# Mutating a minibinder against ArsD

The target is the arsenite efflux transporter metallochaperone ArsD from Jeotgalibacillus.

Target sequence: MKKIQIFDPAMCCSTGVCGTSFDPDLPRVASVVSFLKQKNYPIERFNLTSEPHRFVENKTVQEALAKNPEGLPFTLVEGVIVQEGTYLSNQAFSEVTGIAADQFPSAGDAPKQKIRLSIQ

Starting binder: DNDDDLEELIRAFKRAVRMLIRAAKNNGSVEEAYEKALKKLEEEEEGKGGDKKRLVLLLLRLAYRAAKKYAKKKEKN

A model of the two together, with the target as the first chain:
């Protein structure tokens, strides 16, 4: 199984809010990570605020941050950065994991979050 | 450097980030919190972990930028 590591920027919460902006990828990725962990797939997710030592100890992440300090989030597969600045799609997660794409949650089981149109 | 120096840098970083987050969430000055945190970290870790210290300082700057963005957007609502 190919190990996946996700390195999030500071102040991004798992509920899909990064600061005051809504990012629909955040709840989707949170659902995917939860799903993969439930299947005992080797996936880890680190936030700069909570786990800074993981950023410091990873030389690939160190070098990427030195070149582009605004490059977060990073996604690593087997220690190699495969995505910068945004998150993998469910199709890409399927290709990396070998798990069929239709098994992946779209944004979790919660309702589609009526918030779609009216962010006020 | 050895693991003890890195652990100290990480603890100092976490303290600094908490100051930033508290300022951002409580309508305090994020800039003042960053200046205090940066000064404190540089004093506490003087002469330790050169390359690791530089990386921790970079991470603190990134956390500062995120906290500042959070505070600005909160003011506009």
């Amino acid at each position: 199984m190919k190990k996946i590591q996700i390195f999030d920027p500071a102040m991004c919460c798992s509920t899909g809010v990064c600061g005051t902006s809504f990012d629909p990828d955040l709840p989707r990725v949170a659902s995917v990570v939860s799903f993969l962990k439930q299947k005992n797939y080797p996936i880890e997710r680190f936030n700069l605020t909570s786990e800074p030592h993981r950023f410091v100890e990873n030389k690939t992440v160190q070098e990427a941050l030195a070149k582009n300090p605004e490059g977060l989030p990073f996604t690593l597969v087997e220690g190699v950065i495969v995505q910068e600045g945004t998150y993998l799609s469910n199709q890409a997660f399927s290709e990396v994991t070998g798990i069929a794409a239709d098994q992946f949650p779209s944004a979790g089981d919660a309702p589609k979050q009526k918030i779609r149109l009216s962010i006020q | 450097d050895n693991d003890d120096d890195l652990e100290e840098l990480i603890r100092a970083f976490k303290r600094a980030v908490r100051m930033l987050i508290r300022a951002a969430k409580n309508n305090g000055s994020v800039e003042e919190a960053y200046e205090k945190a940066l000064k404190k970290l540089e004093e506490e870790e003087e002469g330790k972990g050169g390359d690791k210290k530089r990386l921790v300082l970079l991470l603190l700057r990134l956390a500062y930028r995120a906290a500042k963005k959070y505070a600005k957007k909160k003011e506009k609502n």

All structures and binding outcomes here are computed predictions, with nothing measured.

## 1. Isoleucine 10 to alanine

Ile10, on the binder's first helix, rests against Pro52 and His53 in a helix of the target. As far as predicted binding goes, cutting it back to alanine is detrimental. The mutant cannot be placed on the target with confidence, so there are no new contacts to read. Most likely a methyl group is too short to cover the proline ring as isoleucine does. The starting binder remains the working design.

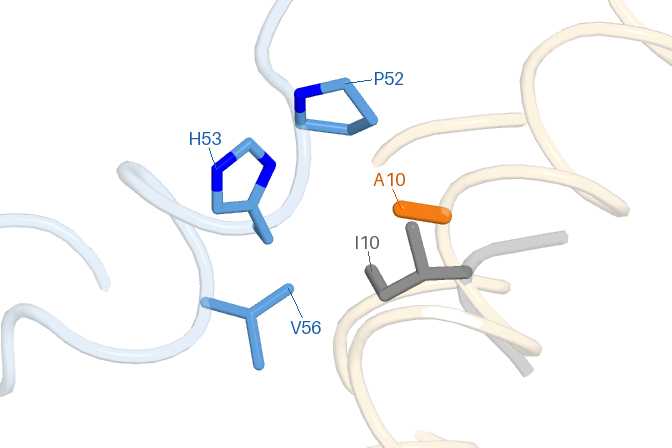
Isoleucine 10 to alanine beside the target's Pro52, His53 and Val56, with the old side chain gray, the new one orange and target residues blue. Each close-up shows one of several predicted models, with close polar atoms joined by dashes; the text counts only contacts that most of the models share.

## 2. Leucine 58 to lysine, arginine 65 to methionine, tyrosine 70 to phenylalanine

All three sit on the binder's third helix. Leu58 touches the target's Leu65 and Pro69, Arg65 forms a salt bridge with its Glu70, and Tyr70 lies against its Met11 and Gly19. Predicted affinity is retained from the working design, and the mutations are not kept.

Lys58 finds no stable partner, Met65 leans on the target's Glu70 without the charge pairing, and Phe70 keeps the tyrosine's contacts. The Leu58 contacts, the salt bridge and the hydroxyl all seem dispensable here, although a gain at one site could mask a loss at another.

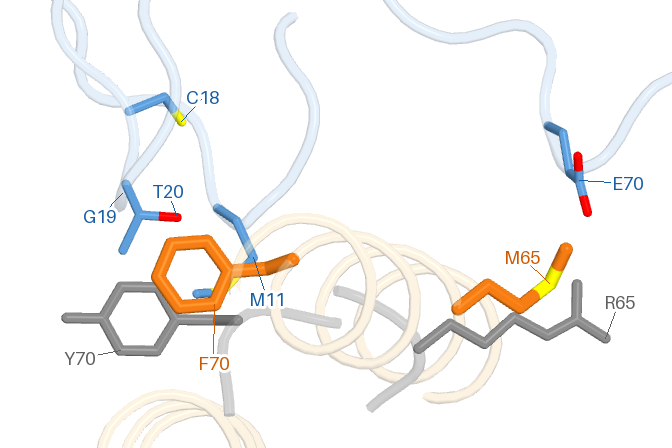
Tyrosine 70 to phenylalanine and arginine 65 to methionine, with the target's Met11, Cys18, Gly19, Thr20 and Glu70.

## 3. Alanine 24 to leucine

Ala24, on the first helix, has no lasting contact with the target. The complex with leucine here is predicted to be tighter than with the working design, and the mutation is carried forward.

Leu24 does not engage the target either, though the binder's Tyr70 picks up a contact with the target's Val17. The larger side chain may adjust how the binder's helices sit together, but the contacts offer no direct explanation.

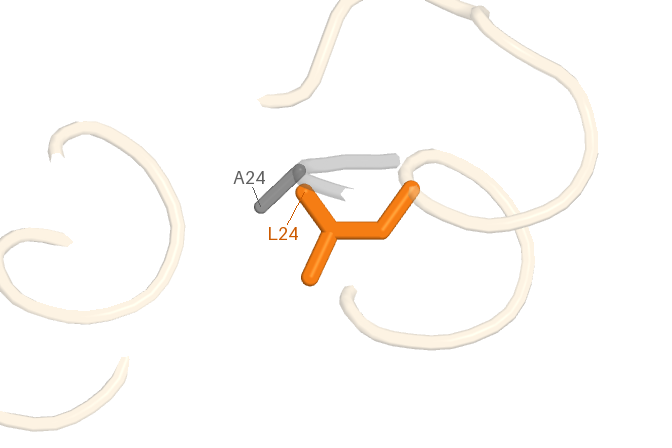
Alanine 24 to leucine, with no target residue near enough to draw.

## 4. Leucine 55 to proline

Leu55, early in the third helix, lies against the target's Val56, Gln62 and Leu65. Against the target, proline makes for an essentially unchanged binder in the prediction, so leucine stays.

Pro55 reaches only the target's Val56, while the binder's Tyr70 gains a contact with the target's Met11 and a hydrogen bond to its backbone. Proline usually disrupts a helix, but may be tolerated this close to the start of one. Leucine's full reach appears unnecessary.

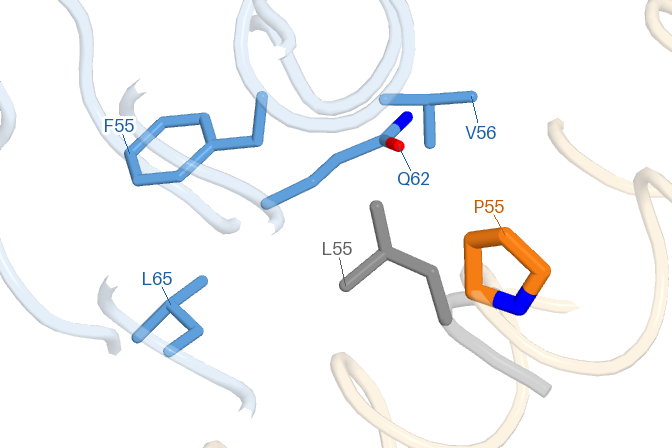
Leucine 55 to proline, with the target's Phe55, Val56, Gln62 and Leu65.

## 5. Isoleucine 21 to arginine

Ile21, on the first helix, only grazes the target's Met11. The binder with arginine is a stronger predicted hit than the working design, and takes its place.

Arg21 makes an equally marginal contact, now with the target's Thr49. A long, charged side chain may suit a partly exposed rim better than a hydrophobic one, but no new salt bridge or hydrogen bond to the target accounts for the gain.

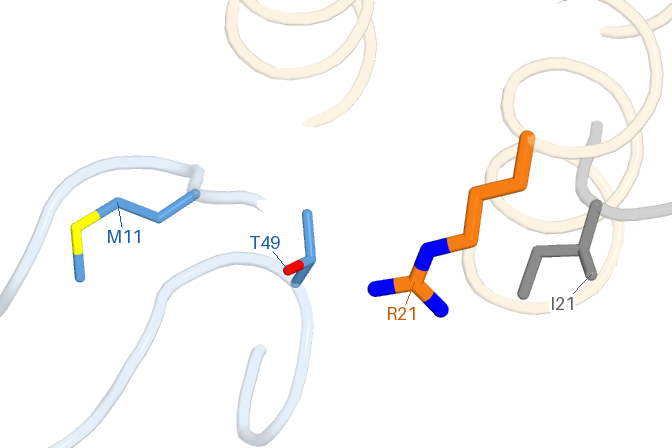
Isoleucine 21 to arginine, with the target's Met11 and Thr49.

## 6. Leucine 55 to threonine

In the current working design, Leu55 touches the target's Val56 and Gln62. The binder bearing threonine is expected to engage the target more tightly, and the mutation is kept.

Thr55 holds both contacts and adds a hydrogen bond to the target's Gln62. This site pairs a hydrophobic valine with a polar amide, and threonine offers both a methyl and a hydroxyl. Neither leucine nor proline has a side chain that can hydrogen bond, which plausibly explains why they are equivalent and threonine does better.

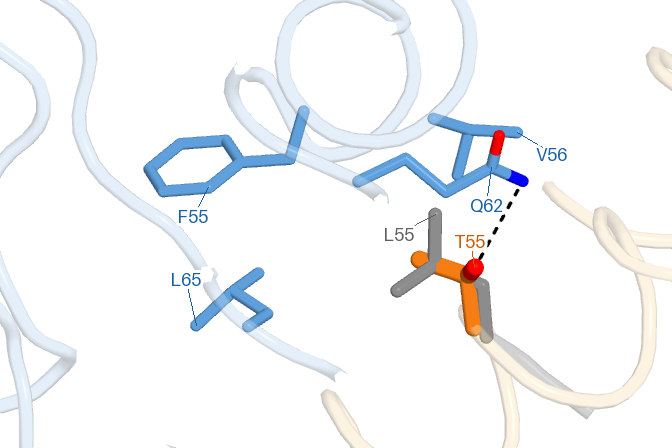
Leucine 55 to threonine, with the target's Phe55, Val56, Gln62 and Leu65.

## 7. Leucine 59 to methionine

Leu59, on the third helix, sits in a hydrophobic patch formed by the target's Leu48, Pro52 and Phe55. For predicted binding, methionine is neutral, and the working design keeps leucine.

Met59 covers the same patch and extends to the target's Val56. Elsewhere, the binder's Arg65 gains packing against the target's Glu70, while Leu58 loses the target's Leu65. The patch seems to accept either flexible aliphatic side chain, and the extra reach brings no net benefit.

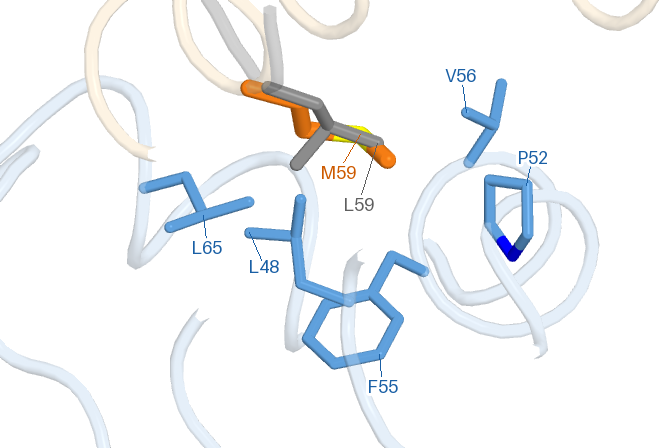
Leucine 59 to methionine, with the target's Leu48, Pro52, Phe55, Val56 and Leu65.

## 8. Lysine 14 to glutamate

Lys14, on the first helix, lies against the target's Pro52. With glutamate in its place, computed affinity stays level with the working design, which is left as it is.

Glu14 has no persistent contact with the target. Since both the contact and the positive charge can go without evident cost, this is probably a peripheral position.

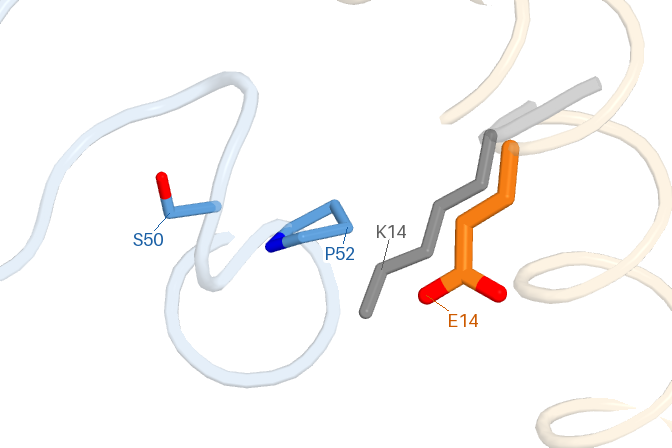
Lysine 14 to glutamate, with the target's Ser50 and Pro52.

## 9. Lysine 53 to valine, leucine 59 to methionine, tyrosine 70 to alanine

On the third helix, Lys53 makes no regular target contact, Leu59 occupies the target's Leu48, Pro52 and Phe55 patch, and Tyr70 now lies along its Val17, Cys18 and Gly19. The complex with this triple mutant is likely tighter, by prediction, than with the working design. All three mutations are carried forward.

Val53 stays clear of the target, Met59 again adds the target's Val56, and Ala70 gives up the tyrosine's contacts. The binder's Phe13 also loses the target's Leu48. Methionine alone was neutral in this same background, so the gain probably involves one of the other mutations or the combination. The contacts do not settle which, but the aromatic ring at binder position 70 is evidently not required.

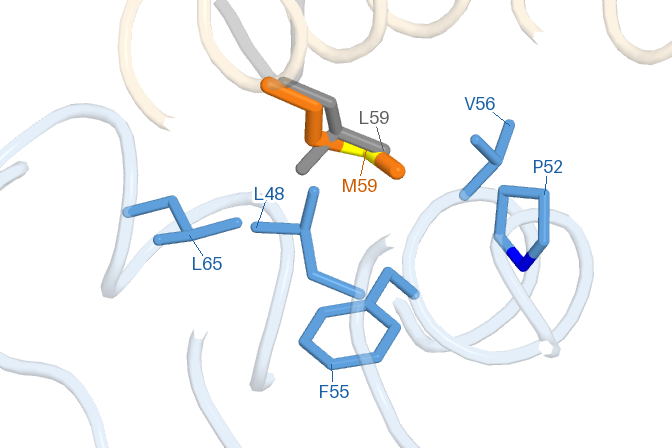
Leucine 59 to methionine in the triple mutant, with the target's Leu48, Pro52, Phe55, Val56 and Leu65.

## 10. Alanine 63 to glutamine

Ala63, on the third helix, just brushes the target's Ala10 and Thr49. Glutamine makes for a far worse binder in the prediction and is discarded.

No reliable bound arrangement emerges. The likely problem is space: the alanine faces target loops at close range, and a longer polar side chain could hold the helix away from them. A residue with little contact can still matter by being small.

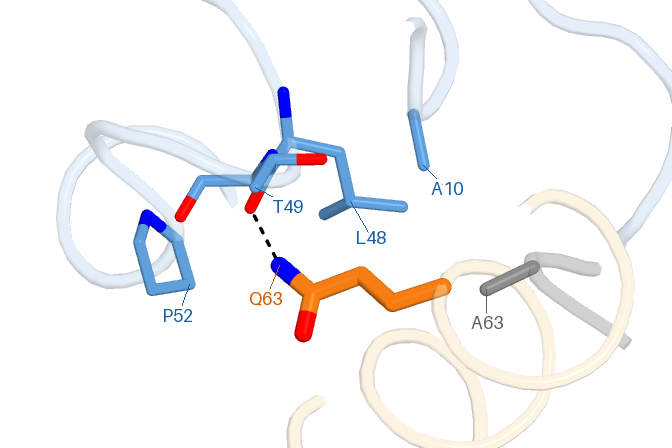
Alanine 63 to glutamine, with the target's Ala10, Leu48, Thr49 and Pro52.

## 11. Leucine 58 to arginine

The binder's Leu58 contacts the target's Leu65 and Pro69. The arginine mutant is a comparable predicted hit to the working design and is not adopted.

Arg58 keeps the target's Leu65 and trades its Pro69 for its Ala66. The aliphatic stem of arginine can presumably stand in for leucine while the charge stays in solvent. Together with the lysine in mutant 2, this suggests a forgiving edge position.

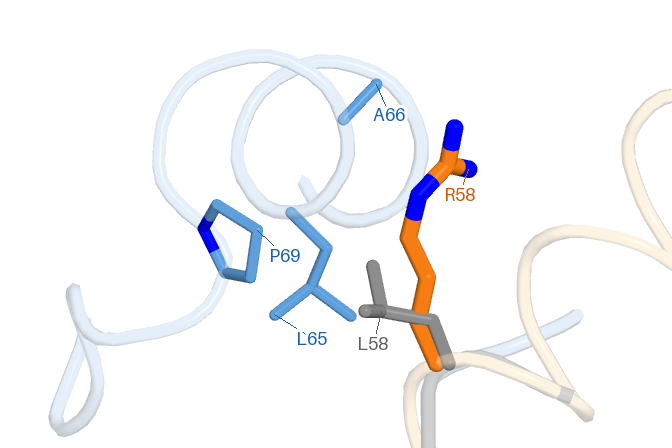
Leucine 58 to arginine, with the target's Leu65, Ala66 and Pro69.

## 12. Methionine 59 to phenylalanine, alanine 63 to threonine, alanine 66 to leucine

These residues run along one face of the third helix. Met59 touches the target's Leu48, Pro52, Phe55 and Val56, Ala63 skims its Ala10 and Thr49, and Ala66 rests on its Ala10. The mutant is predicted to engage the target much less tightly than the working design, and is dropped.

Its position on the target is too uncertain to assign contacts. Every mutation adds bulk to a close-fitting face, so crowding is a reasonable inference. That agrees with the glutamine result at binder position 63, but none of the three can be blamed individually.

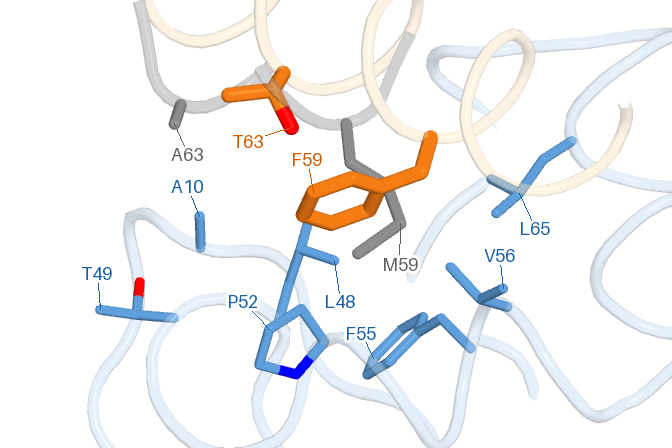
Methionine 59 to phenylalanine and alanine 63 to threonine, with the target's Ala10, Leu48, Thr49, Pro52, Phe55, Val56 and Leu65.

## 13. Asparagine 2 to serine

Asn2 lies in the loop at the binder's amino terminus, with no settled target contact. As far as modelled binding goes, serine is neutral, and asparagine stays.

Ser2 is likewise out of contact. Exchanging small polar residues away from the interface would be expected to matter little.

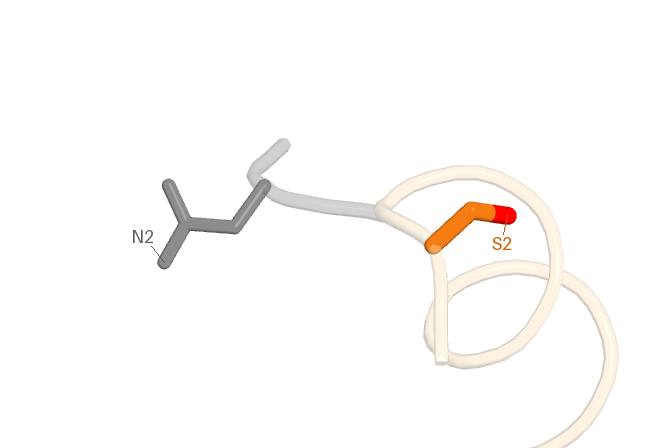
Asparagine 2 to serine, with the old binder superposed on the new pose and no target residue near enough to draw.

## 14. Phenylalanine 13 to tryptophan, leucine 62 to alanine, arginine 65 to glutamate

Phe13, on the first helix, covers the target's Thr49 and Pro52. On the third helix, Leu62 touches the target's Leu48 and Pro69, and Arg65 pairs with its Glu70. Predicted affinity is greatly diminished versus the working design, so none of the mutations is kept.

The model yields no trustworthy complex. Tryptophan may be too large, alanine removes hydrophobic bulk, and glutamate would face a like charge on the target. Mutant 2 tolerated losing the salt bridge, but repulsion is a harsher change. Any or all of these could be responsible.

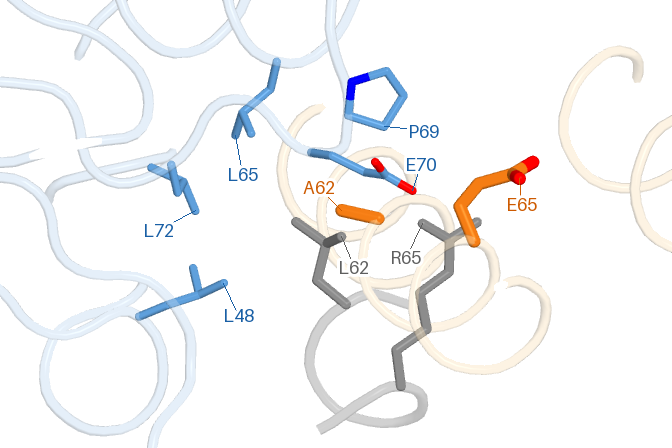
Leucine 62 to alanine and arginine 65 to glutamate, with the target's Leu48, Leu65, Pro69, Glu70 and Leu72.

## 15. Lysine 14 to glutamate

This mutation returns in the updated working design, where Lys14 still touches the target's Pro52. The predicted complex is likely no different in strength, and lysine is retained.

Glu14 now grazes the proline, and the binder's Lys73 loses the target's Thr20. The same result in two backgrounds supports the idea that charge matters little here.

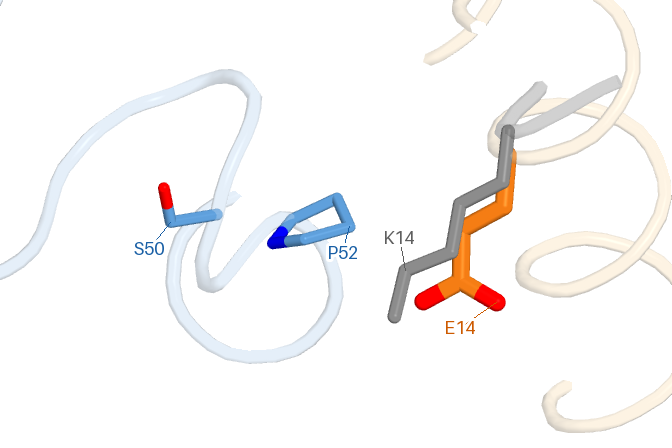
Lysine 14 to glutamate in the updated design, with the target's Ser50 and Pro52.

## 16. Lysine 14 to arginine

Here the same lysine, lying against the target's Pro52, keeps its charge but changes shape. Arginine makes for an unchanged binder by computation and is not taken up.

Arg14 preserves the proline contact and hydrogen bonds to the backbone of the target's Ser50, while the binder's Leu62 loses the target's Pro69. An exposed hydrogen bond competes with water and may be worth little, consistent with lysine, glutamate and arginine all faring alike.

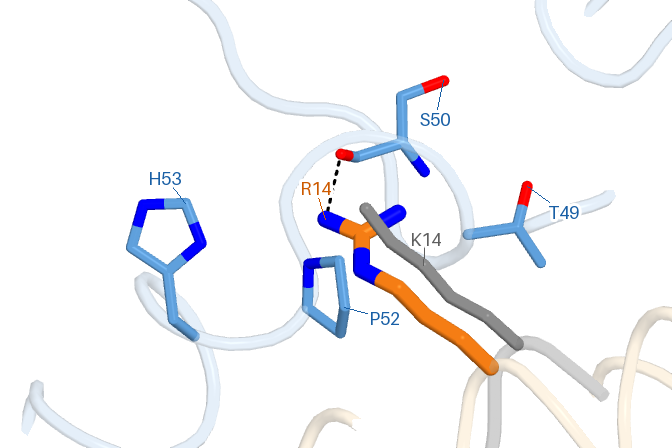
Lysine 14 to arginine, with the target's Thr49, Ser50, Pro52 and His53.

## 17. Lysine 52 to leucine

The binder's Lys52, near the start of the third helix, lies against the target's Val56. The leucine mutant is a weaker predicted hit than the working design, and is set aside.

Leu52 makes only glancing contact with the valine. Lysine's long stem can probably lie across it while leaving the charge solvated, whereas the shorter, branched leucine fits less well despite being more hydrophobic.

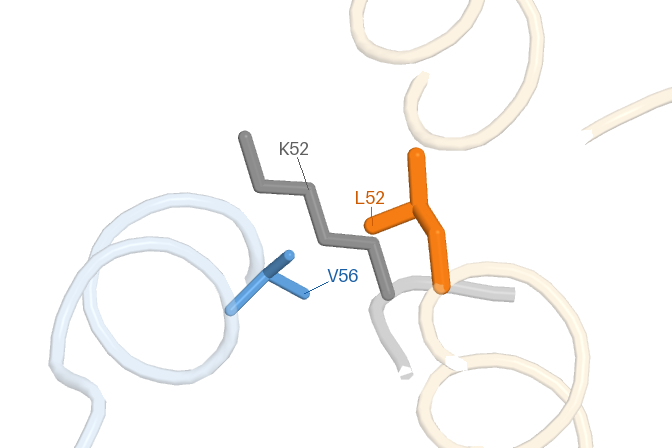
Lysine 52 to leucine, with the target's Val56.

## 18. Lysine 69 to isoleucine

Lys69, toward the end of the third helix, touches Thr20 in a target loop. The binder bearing isoleucine is expected to engage the target about as tightly as the working design, so lysine stays.

Ile69 falls out of regular contact, and the binder's Leu58 loses the target's Leu65. Both contacts appear to contribute little.

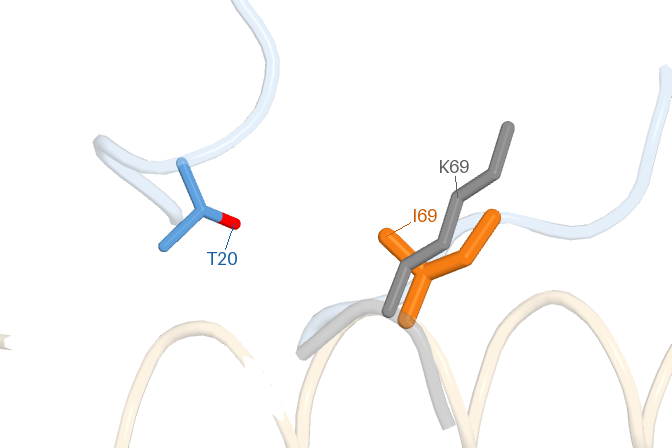
Lysine 69 to isoleucine, with the target's Thr20.

## The final design and what the target wants

The best design is mutant 9, which is predicted to bind far better than the start, with a confidently modelled interface. It carries isoleucine 21 to arginine, alanine 24 to leucine, lysine 53 to valine, leucine 55 to threonine, leucine 59 to methionine and tyrosine 70 to alanine.

Final binder: DNDDDLEELIRAFKRAVRMLRRALKNNGSVEEAYEKALKKLEEEEEGKGGDKVRTVLLMLRLAYRAAKKAAKKKEKN

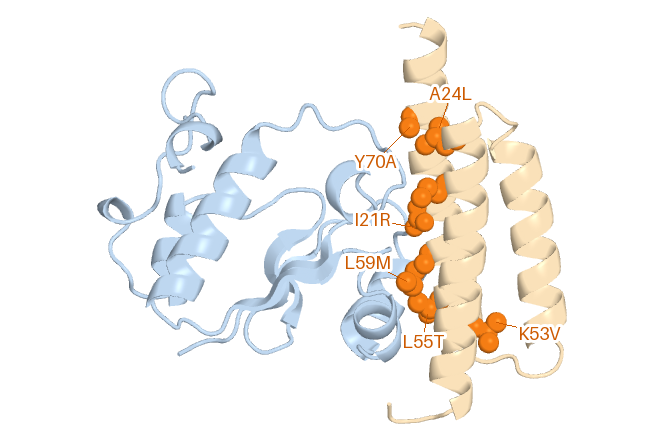
The whole final complex, with the target pale blue, the binder pale orange and the side chains that differ from the start as orange spheres.

The predictions favor hydrophobic cover for the target's Leu48, Pro52, Phe55 and Val56. The binder supplies it from Leu6, Ile10 and Phe13 on the first helix, and from Leu62 and either leucine or methionine at 59 on the third. Ile10 has the most direct support, since shortening it alone is harmful.

Around this core, the predictions favor lysine at binder position 52 and threonine at 55, beside the target's Gln62, although the threonine's hydrogen bond is not seen in the final model. The binder's Asp51 and Arg65 form salt bridges with the target's Lys59 and Glu70, respectively; the first is untested and the second may be expendable. Arg21 and Leu24 are favored for reasons the contacts leave unclear. Binder positions 2, 14, 58 and 69 tolerate the substitutions tried, and 70 needs no aromatic ring.

Above all, the predictions favor keeping binder position 63 small. On the weaker evidence of combined mutations, they also argue against extra bulk at binder positions 13, 59 and 66, trimming Leu62, and placing an acid opposite the target's Glu70.